Biochemist: The target is a bacterial 8-oxo-dGTP diphosphatase.

Target sequence: MKISAAIVIEQHKILICQRAGYGSCANLWEFPGGKLEPGETLEECAIRECEEELGIHLKIEKQLAVSTYRYPDREVEITFFLAKRTSGDPVRRVHQKICWVFPSELSNYTFCPADEEIIRQLSNVTL

Starting minibinder: SSKKRRKAFKKALKLLKKELEAQGVPVSINADANIQADVEEEDLQIQINQFKNILMDDGMSRKEAKKQKKKFKKAVKKELAQ

A model of the two together, with the target as the first chain:
């Protein structure tokens, strides 16, 4: 399963989202994104998912990382893009909570296991 | 009330999970998931919207996941009806 996610940075803060209270990774935190669909690029996927889930438009700056993680029932490959918000104010359409946090604050949140590697990378970067 | 909305949501979720499993569709929905105790109407719709994404994460097509989300919303409304 290929997933695209956005590391949306604004004023040295990173956008993070809390998943619903049921299903995979219930109540855990994640970066906004979703499953790659037929006929789109990974960049287009990140842009579409952020528009659908949060109502924001993105400019992709670059690809930051690809992480592979095996859950008990599936394997996921997540491509993370560094992005800037160009328009829209984030709204909760599918997430319990939405937060803008400094990289130093990421350790205060429990993330989905598939995000642990990118969290380490982001924690080592001065923004 | 938020307690009534939460109970209706959980009951509908359990029914839909059982139906899908009986059809041989694998569903990773955690029946012990901790749903916020005070579910406002806006929060209920957010939780319903996430059902589609969870099914797609489990490998269901977008078309079928949308269909199941509509069933789930209807089931929640039925459980809330007096």
């Amino acid at each position: 399963m290929k997933i695209s996610a956005a590391i949306v940075i604004e004023q040295h803060k990173i956008l993070i989202c809390q998943r619903a209270g049921y299903g995979s990774c219930a109540n855990l935190w994640e970066f906004p994104g979703g499953k790659l669909e037929p006929g789109e690029t990974l960049e287009e996927c990140a842009i579409r998912e952020c528009e659908e889930e949060l109502g924001i438009h993105l400019k992709i700056e670059k690809q930051l990382a690809v992480s592979t993680y095996r859950y008990p029932d599936r394997e996921v490959e997540i491509t993370f893009f560094l992005a800037k918000r160009t328009s829209g104010d984030p709204v909760r359409r599918v997430h319990q909570k939405i937060c803008w946090v400094f990289p130093s604050e990421l350790s205060n949140y429990t993330f989905c296991p598939a995000d642990e590697e990118i969290i380490r990378q982001l924690s080592n970067v001065t923004l | 009330s938020s307690k009534k909305r939460r109970k209706a949501f959980k009951k509908a979720l359990k029914l839909l999970k059982k139906e899908l499993e009986a059809q041989g569709v694998p569903v990773s929905i955690n029946a012990d998931a901790n749903i916020q105790a005070d579910v406002e109407e806006e929060d209920l719709q957010i939780q319903i919207n996430q059902f589609k994404n969870i099914l797609m994460d489990d490998g269901m097509s977008r078309k079928e996941a949308k269909k199941q989300k509509k069933k789930f919303k209807k089931a929640v409304k039925k459980e809330l009806a007096q």

Structural biologist: All structures and binding effects here are computed, not measured, and may be mistaken.

Biochemist: What do the binder swaps Q47L and N53V do?

Structural biologist: They improve predicted binding, making this candidate the reference. Both sit in helix 2. L47 keeps glutamine's packing on target Y22 but loses its backbone hydrogen bond there and its contact with target A20. V53 settles against target V94, which asparagine only grazed. Nonpolar side chains plausibly suit these neighbors, though neither swap is isolated.

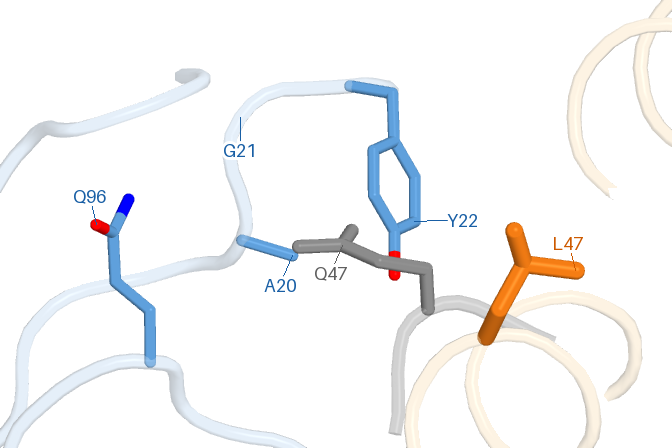
Q47L near target A20, G21, Y22 and Q96, with the old side chain gray, the new one orange and target residues blue. Each close-up shows one of several predicted models, with close polar atoms joined by dashes; the text goes by what most predictions agree on, which may be fewer bonds.

Biochemist: How about I46V with D57P?

Structural biologist: Predicted binding is greatly reduced, with no reliable pose. In the reference, I46 lies against target R92, R93 and V94, while D57 forms a salt bridge with target R19. Valine may reach less well, and proline may distort helix 2.

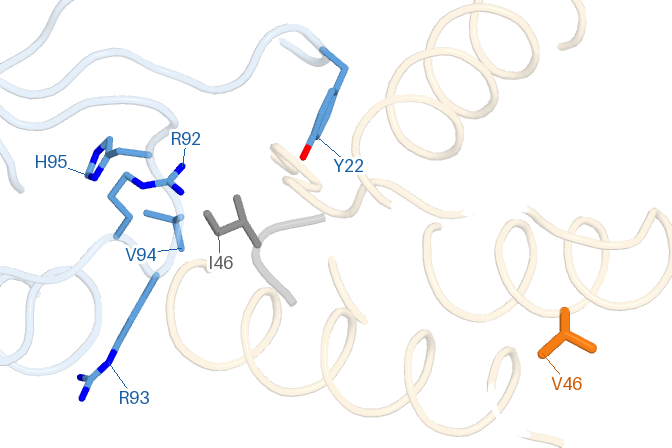
I46V overlaid on the reference pose, near target R92, R93 and V94.

Biochemist: And N34L with M56E?

Structural biologist: Predicted binding is essentially unchanged, so the reference stays. Loop position 34 has no stable target contact either way. In helix 2, M56 only brushes target K35 and E37. Glutamate adds a backbone hydrogen bond to the former but puts negative charge near the latter, effects that might cancel.

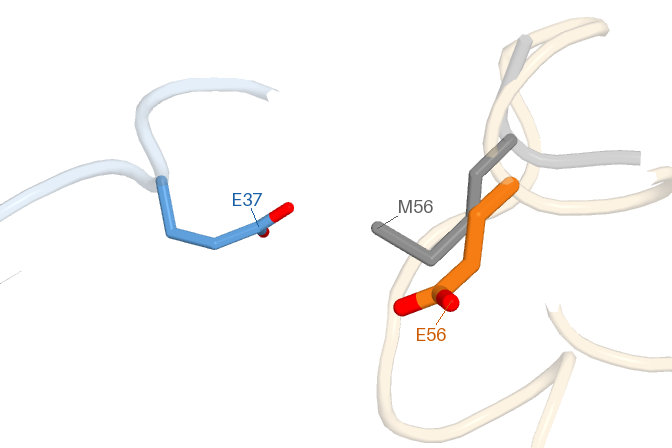
M56E beside target E37.

Biochemist: What happens with N49F and Q50V?

Structural biologist: The candidate underperforms badly in silico and cannot be placed with confidence. These helix 2 amides hydrogen-bond to the target backbone in the reference, N49 at R93 and Q50 at V94. Neither replacement side chain can do that, which may explain the drop.

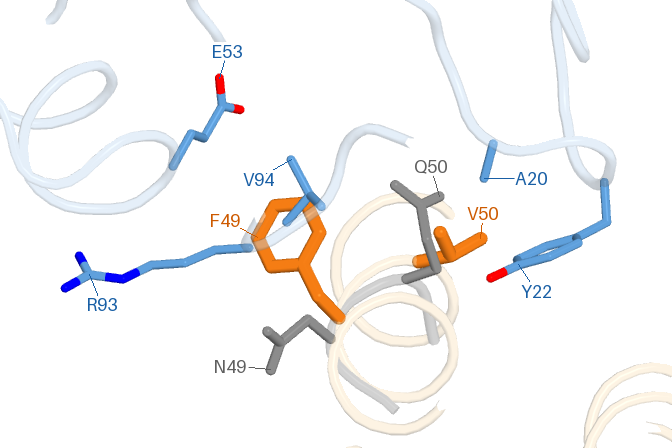
N49F and Q50V overlaid on the reference pose, near target A20, Y22, R93 and V94.

Biochemist: What about Q36P and A37E?

Structural biologist: That pair outperforms the reference in silico and is carried forward. Neither binder loop position has a lasting target contact before or after, so the contacts don't explain the gain.

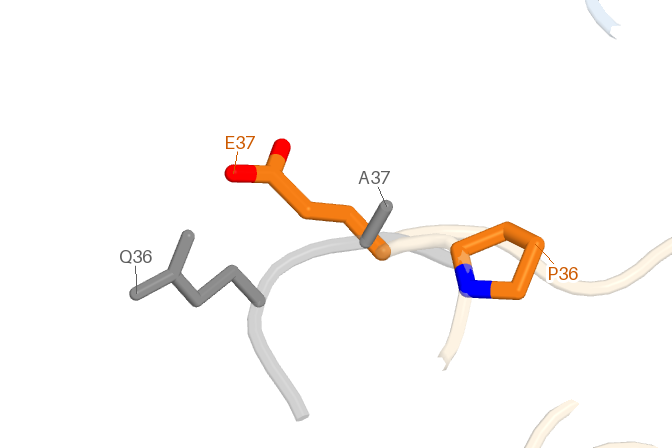
Q36P and A37E, with the old binder overlaid on the new pose and no target residue close enough to draw.

Biochemist: How do I46W and L47Y fare?

Structural biologist: They are predicted to impair binding severely. W46 spreads farther than isoleucine, reaching target A20, H95 and Q96, but Y47 hardly meets target Y22, where leucine packed. Binder L13 and L16 lose that tyrosine too. The larger rings may crowd the binder out of its fit.

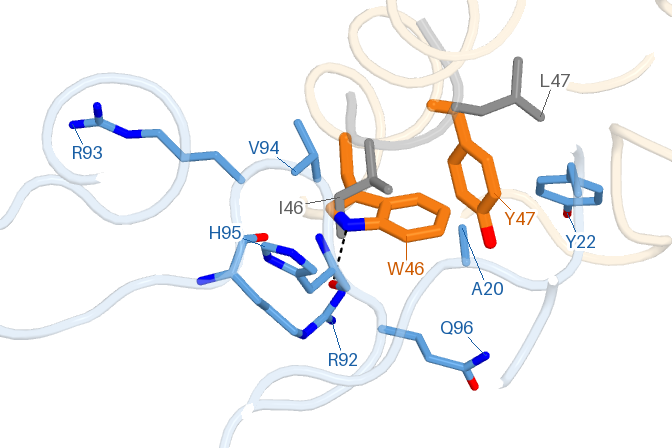
I46W and L47Y among target A20, Y22 and R92 through Q96.

Biochemist: And N34E with M56L?

Structural biologist: Predicted binding is reduced. In the current reference, N34 hydrogen-bonds to the backbone of target G21, which E34 merely skims, perhaps because glutamate lacks the amide's donor group. L56, like methionine, makes only marginal contact, though it may share the blame.

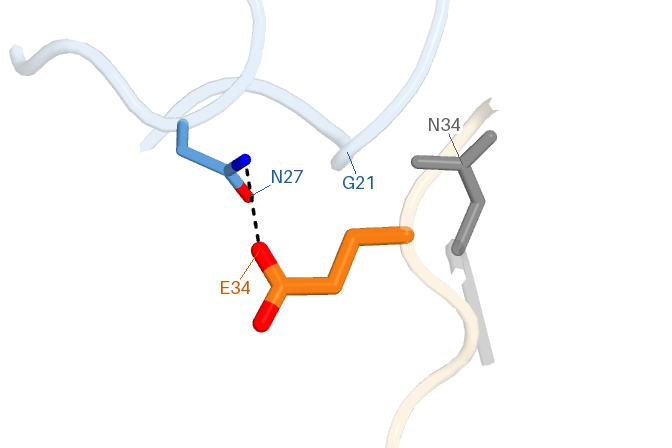
N34E near target G21 and N27.

Biochemist: What does Q50V do alongside K52H?

Structural biologist: Predicted binding stays about level, and neither swap is kept. V50 packs against target Y22 and V94 without glutamine's hydrogen bond, and H52, in helix 2, gives up a faint contact with target E52. Binder D57 also loses its bridge to target R19. Tolerance of valine here casts suspicion on N49F in the earlier pair.

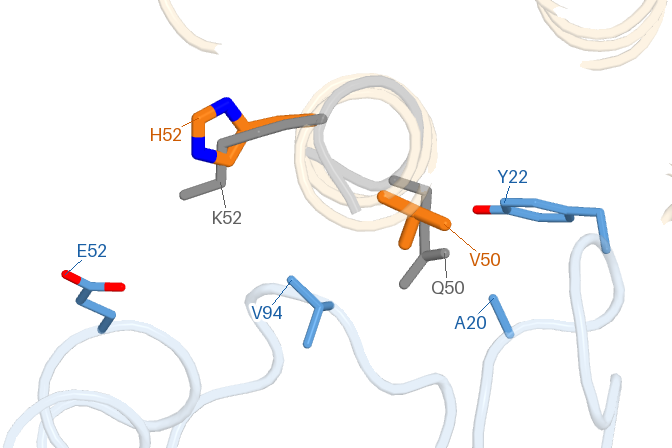
Q50V and K52H with target A20, Y22, E52 and V94.

Biochemist: How about D43E and V53M?

Structural biologist: They leave predicted binding about the same, and the reference stands. In helix 2, E43 preserves aspartate's salt bridge to target R92. M53 rests on target V94, which V53 only grazes in this reference, but the closer contact brings no evident benefit.

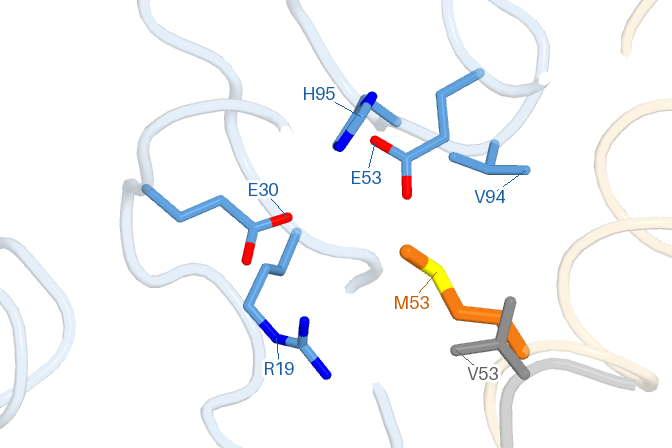
V53M near target R19, V94 and H95.

Biochemist: What comes of L13R with V76I?

Structural biologist: This candidate underperforms in silico. Position 13 in helix 1 packs against target Y22 with either residue, and position 76 in helix 3 stays off the interface. The contacts offer no clear cause, though a charged side chain may suit that spot less than leucine.

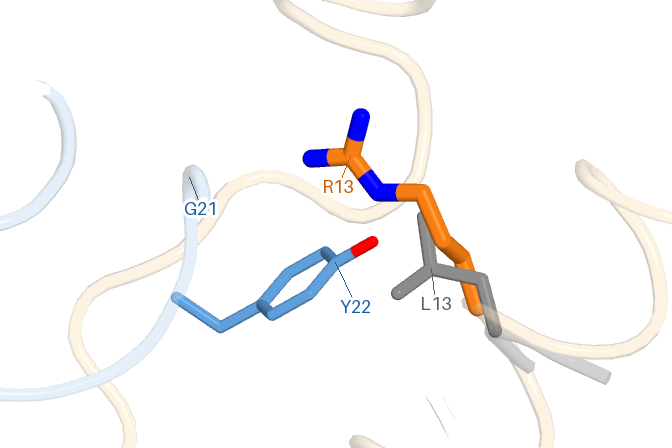
L13R beside target G21 and Y22.

Biochemist: And R6K with V53N?

Structural biologist: They are predicted to impair binding. Position 6 in helix 1 has no regular target contact, and N53 brushes target V94 much as valine does. With contacts so similar, a preference for a nonpolar residue at 53 is only an inference.

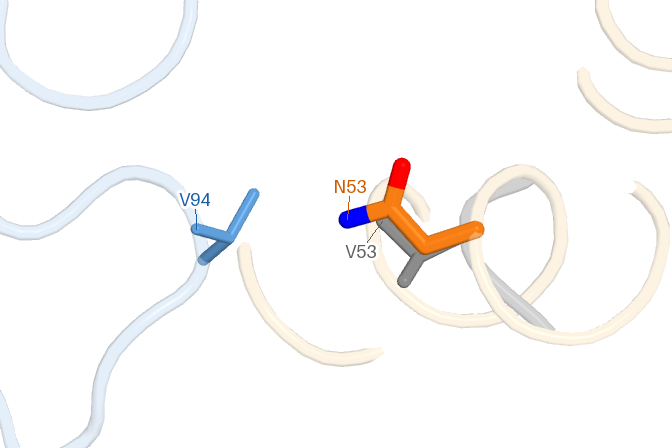
V53N beside target V94.

Biochemist: What about E40Q with M56E?

Structural biologist: Predicted binding is effectively unchanged, so both are set aside. Loop position 40 remains at the fringe of target R92. E56 again replaces methionine's light contacts with a backbone hydrogen bond to target K35 and a like charge near target E37.

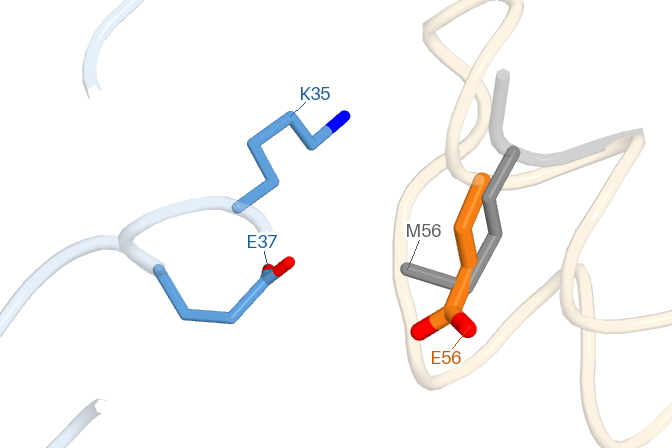
M56E near target K35 and E37.

Biochemist: How do L16F and Q50F compare?

Structural biologist: Predicted binding is sharply reduced. F16 in helix 1 retains leucine's contact with target Y22. F50 keeps target A20 and Y22 and reaches R19, but loses the hydrogen bond to target V94. Valine lost that bond without an overall penalty, so aromatic bulk at either position seems the likelier problem.

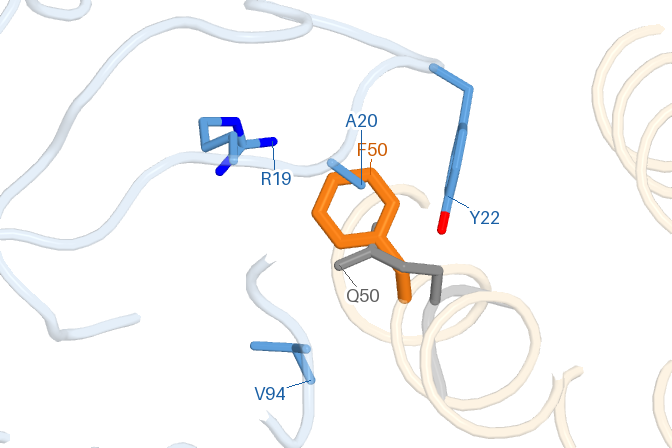
Q50F among target R19, A20, Y22 and V94.

Biochemist: And I54V with M56E?

Structural biologist: The candidate outperforms the reference by a wide margin in silico and replaces it. In helix 2, I54 packed against target G23, whereas V54 meets Y22 as well. The binder loop also engages: S28 contacts target S24, A33 lies on target Y22, and N30 hydrogen-bonds to that tyrosine, backbone to backbone. Binder L16 and L47 lose their packing there, and E56 sits near target E37's like charge. Since earlier pairs containing M56E were neutral, the smaller valine may be letting the loop settle, but no candidate isolates it.

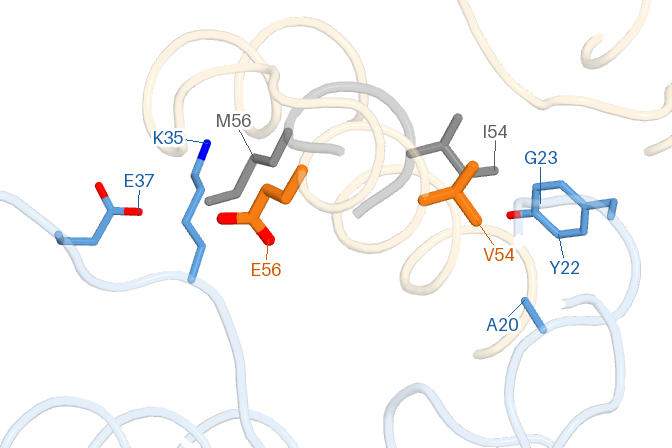
I54V and M56E with target Y22, G23, K35 and E37.

Biochemist: What do E56W and D57W do?

Structural biologist: They are predicted to impair binding greatly. W56 removes the charge conflict and covers target K35, E37 and E49, while W57 trades the bridge to target R19 for packing on target M1 and I3. Binder N30 loses its bond to target Y22, suggesting that the added bulk disturbs the fit elsewhere.

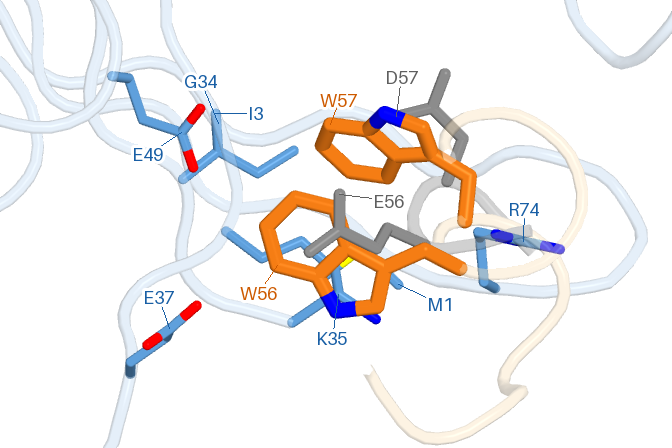
E56W and D57W near target M1, I3, K35, E37, E49 and R74.

Biochemist: How about A33E and D57S?

Structural biologist: That pair underperforms heavily in silico. E33 loses alanine's contact with target Y22, and S57 loses both the bridge to target R19 and a backbone hydrogen bond to target R74. Binder S28 and N30 lose their contacts too. Charge added to the loop or removed from the helix could be responsible.

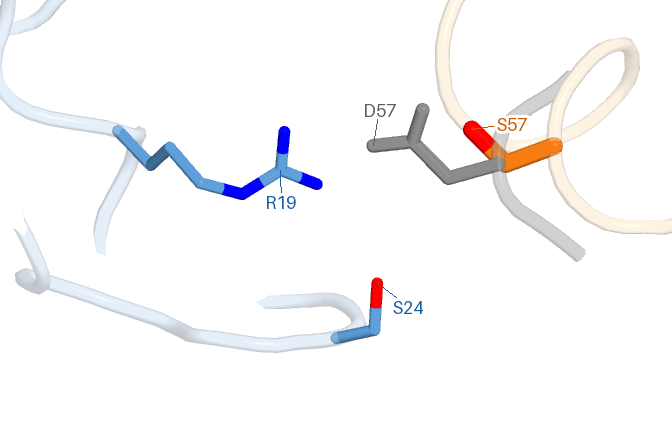
D57S with target R19 and S24.

Biochemist: And I29V with E56K?

Structural biologist: Predicted binding is much reduced. Loop position 29 only skims target Y22 either way. K56 replaces glutamate's repulsion with salt bridges to target E37 and E49, but approaches the positive target R48. Meanwhile, the binder's S28 and N30 contacts and Q50 hydrogen bond disappear, so local charge pairing may come at the expense of the wider fit.

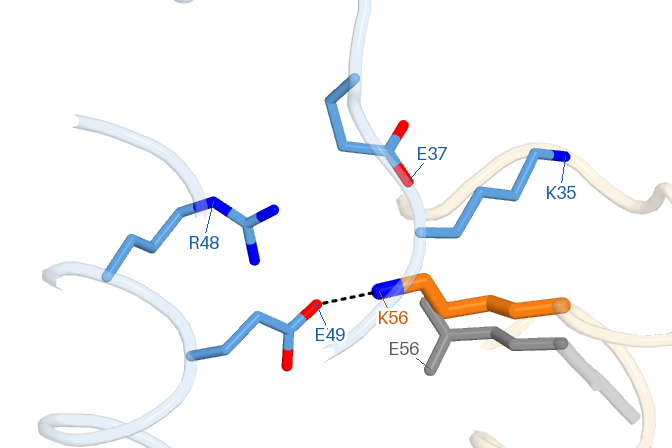
E56K among target K35, E37, R48 and E49.

Biochemist: What happens with I46R and E56Q?

Structural biologist: The candidate underperforms in silico. Unlike isoleucine, R46 hydrogen-bonds to the backbone of target R92, but it brings positive charge beside that arginine, and binder D43 loses its bridge there. Q56 sheds the charge conflict yet makes little contact, and binder N30's bond is lost. Repulsion at 46 is a plausible contributor.

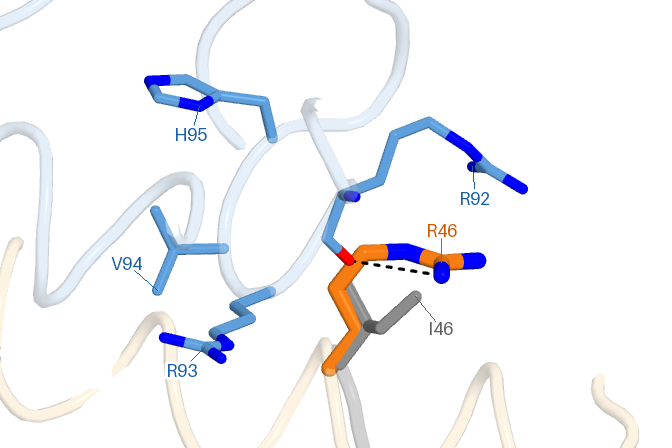
I46R beside target R92, R93, V94 and H95.

Biochemist: Which design comes out best overall?

Structural biologist: The one carrying Q36P, A37E, Q47L, N53V, I54V and M56E, whose predicted binding is greatly improved over the start, with a confidently modelled interface.

Final sequence: SSKKRRKAFKKALKLLKKELEAQGVPVSINADANIPEDVEEEDLQILINQFKVVLEDDGMSRKEAKKQKKKFKKAVKKELAQ

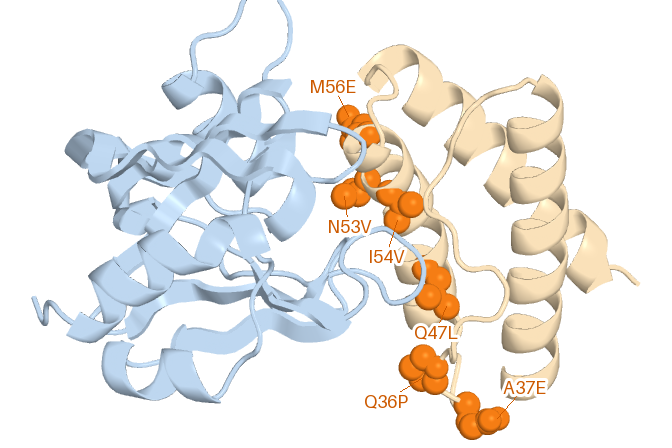
The final complex, with the target pale blue, the binder pale orange and side chains that differ from the start as orange spheres.

Biochemist: So what does this target want from a binder?

Structural biologist: The predictions favor nonpolar packing around target Y22, supplied by binder F9, L13, A33 and V54, with backbone hydrogen bonds from N30, L47 and F51. Along target R92 to V94, they favor aliphatic residues at binder positions 46 and 53, a hydrogen-bonding amide at 49, and glutamine or the smaller valine at 50. Salt bridges flank these patches: an acid at 43 meets target R92, D57 meets target R19, and R62 meets target E52.

Because the swaps come in pairs, single-position lessons are tentative. Still, the predictions disfavor candidates with new aromatic bulk along helix 2, arginine at 13 or 46, glutamate at 33 or 34, lysine at 56, or proline or serine at 57. They favor preserving the fit around target Y22 over simply adding contacts elsewhere.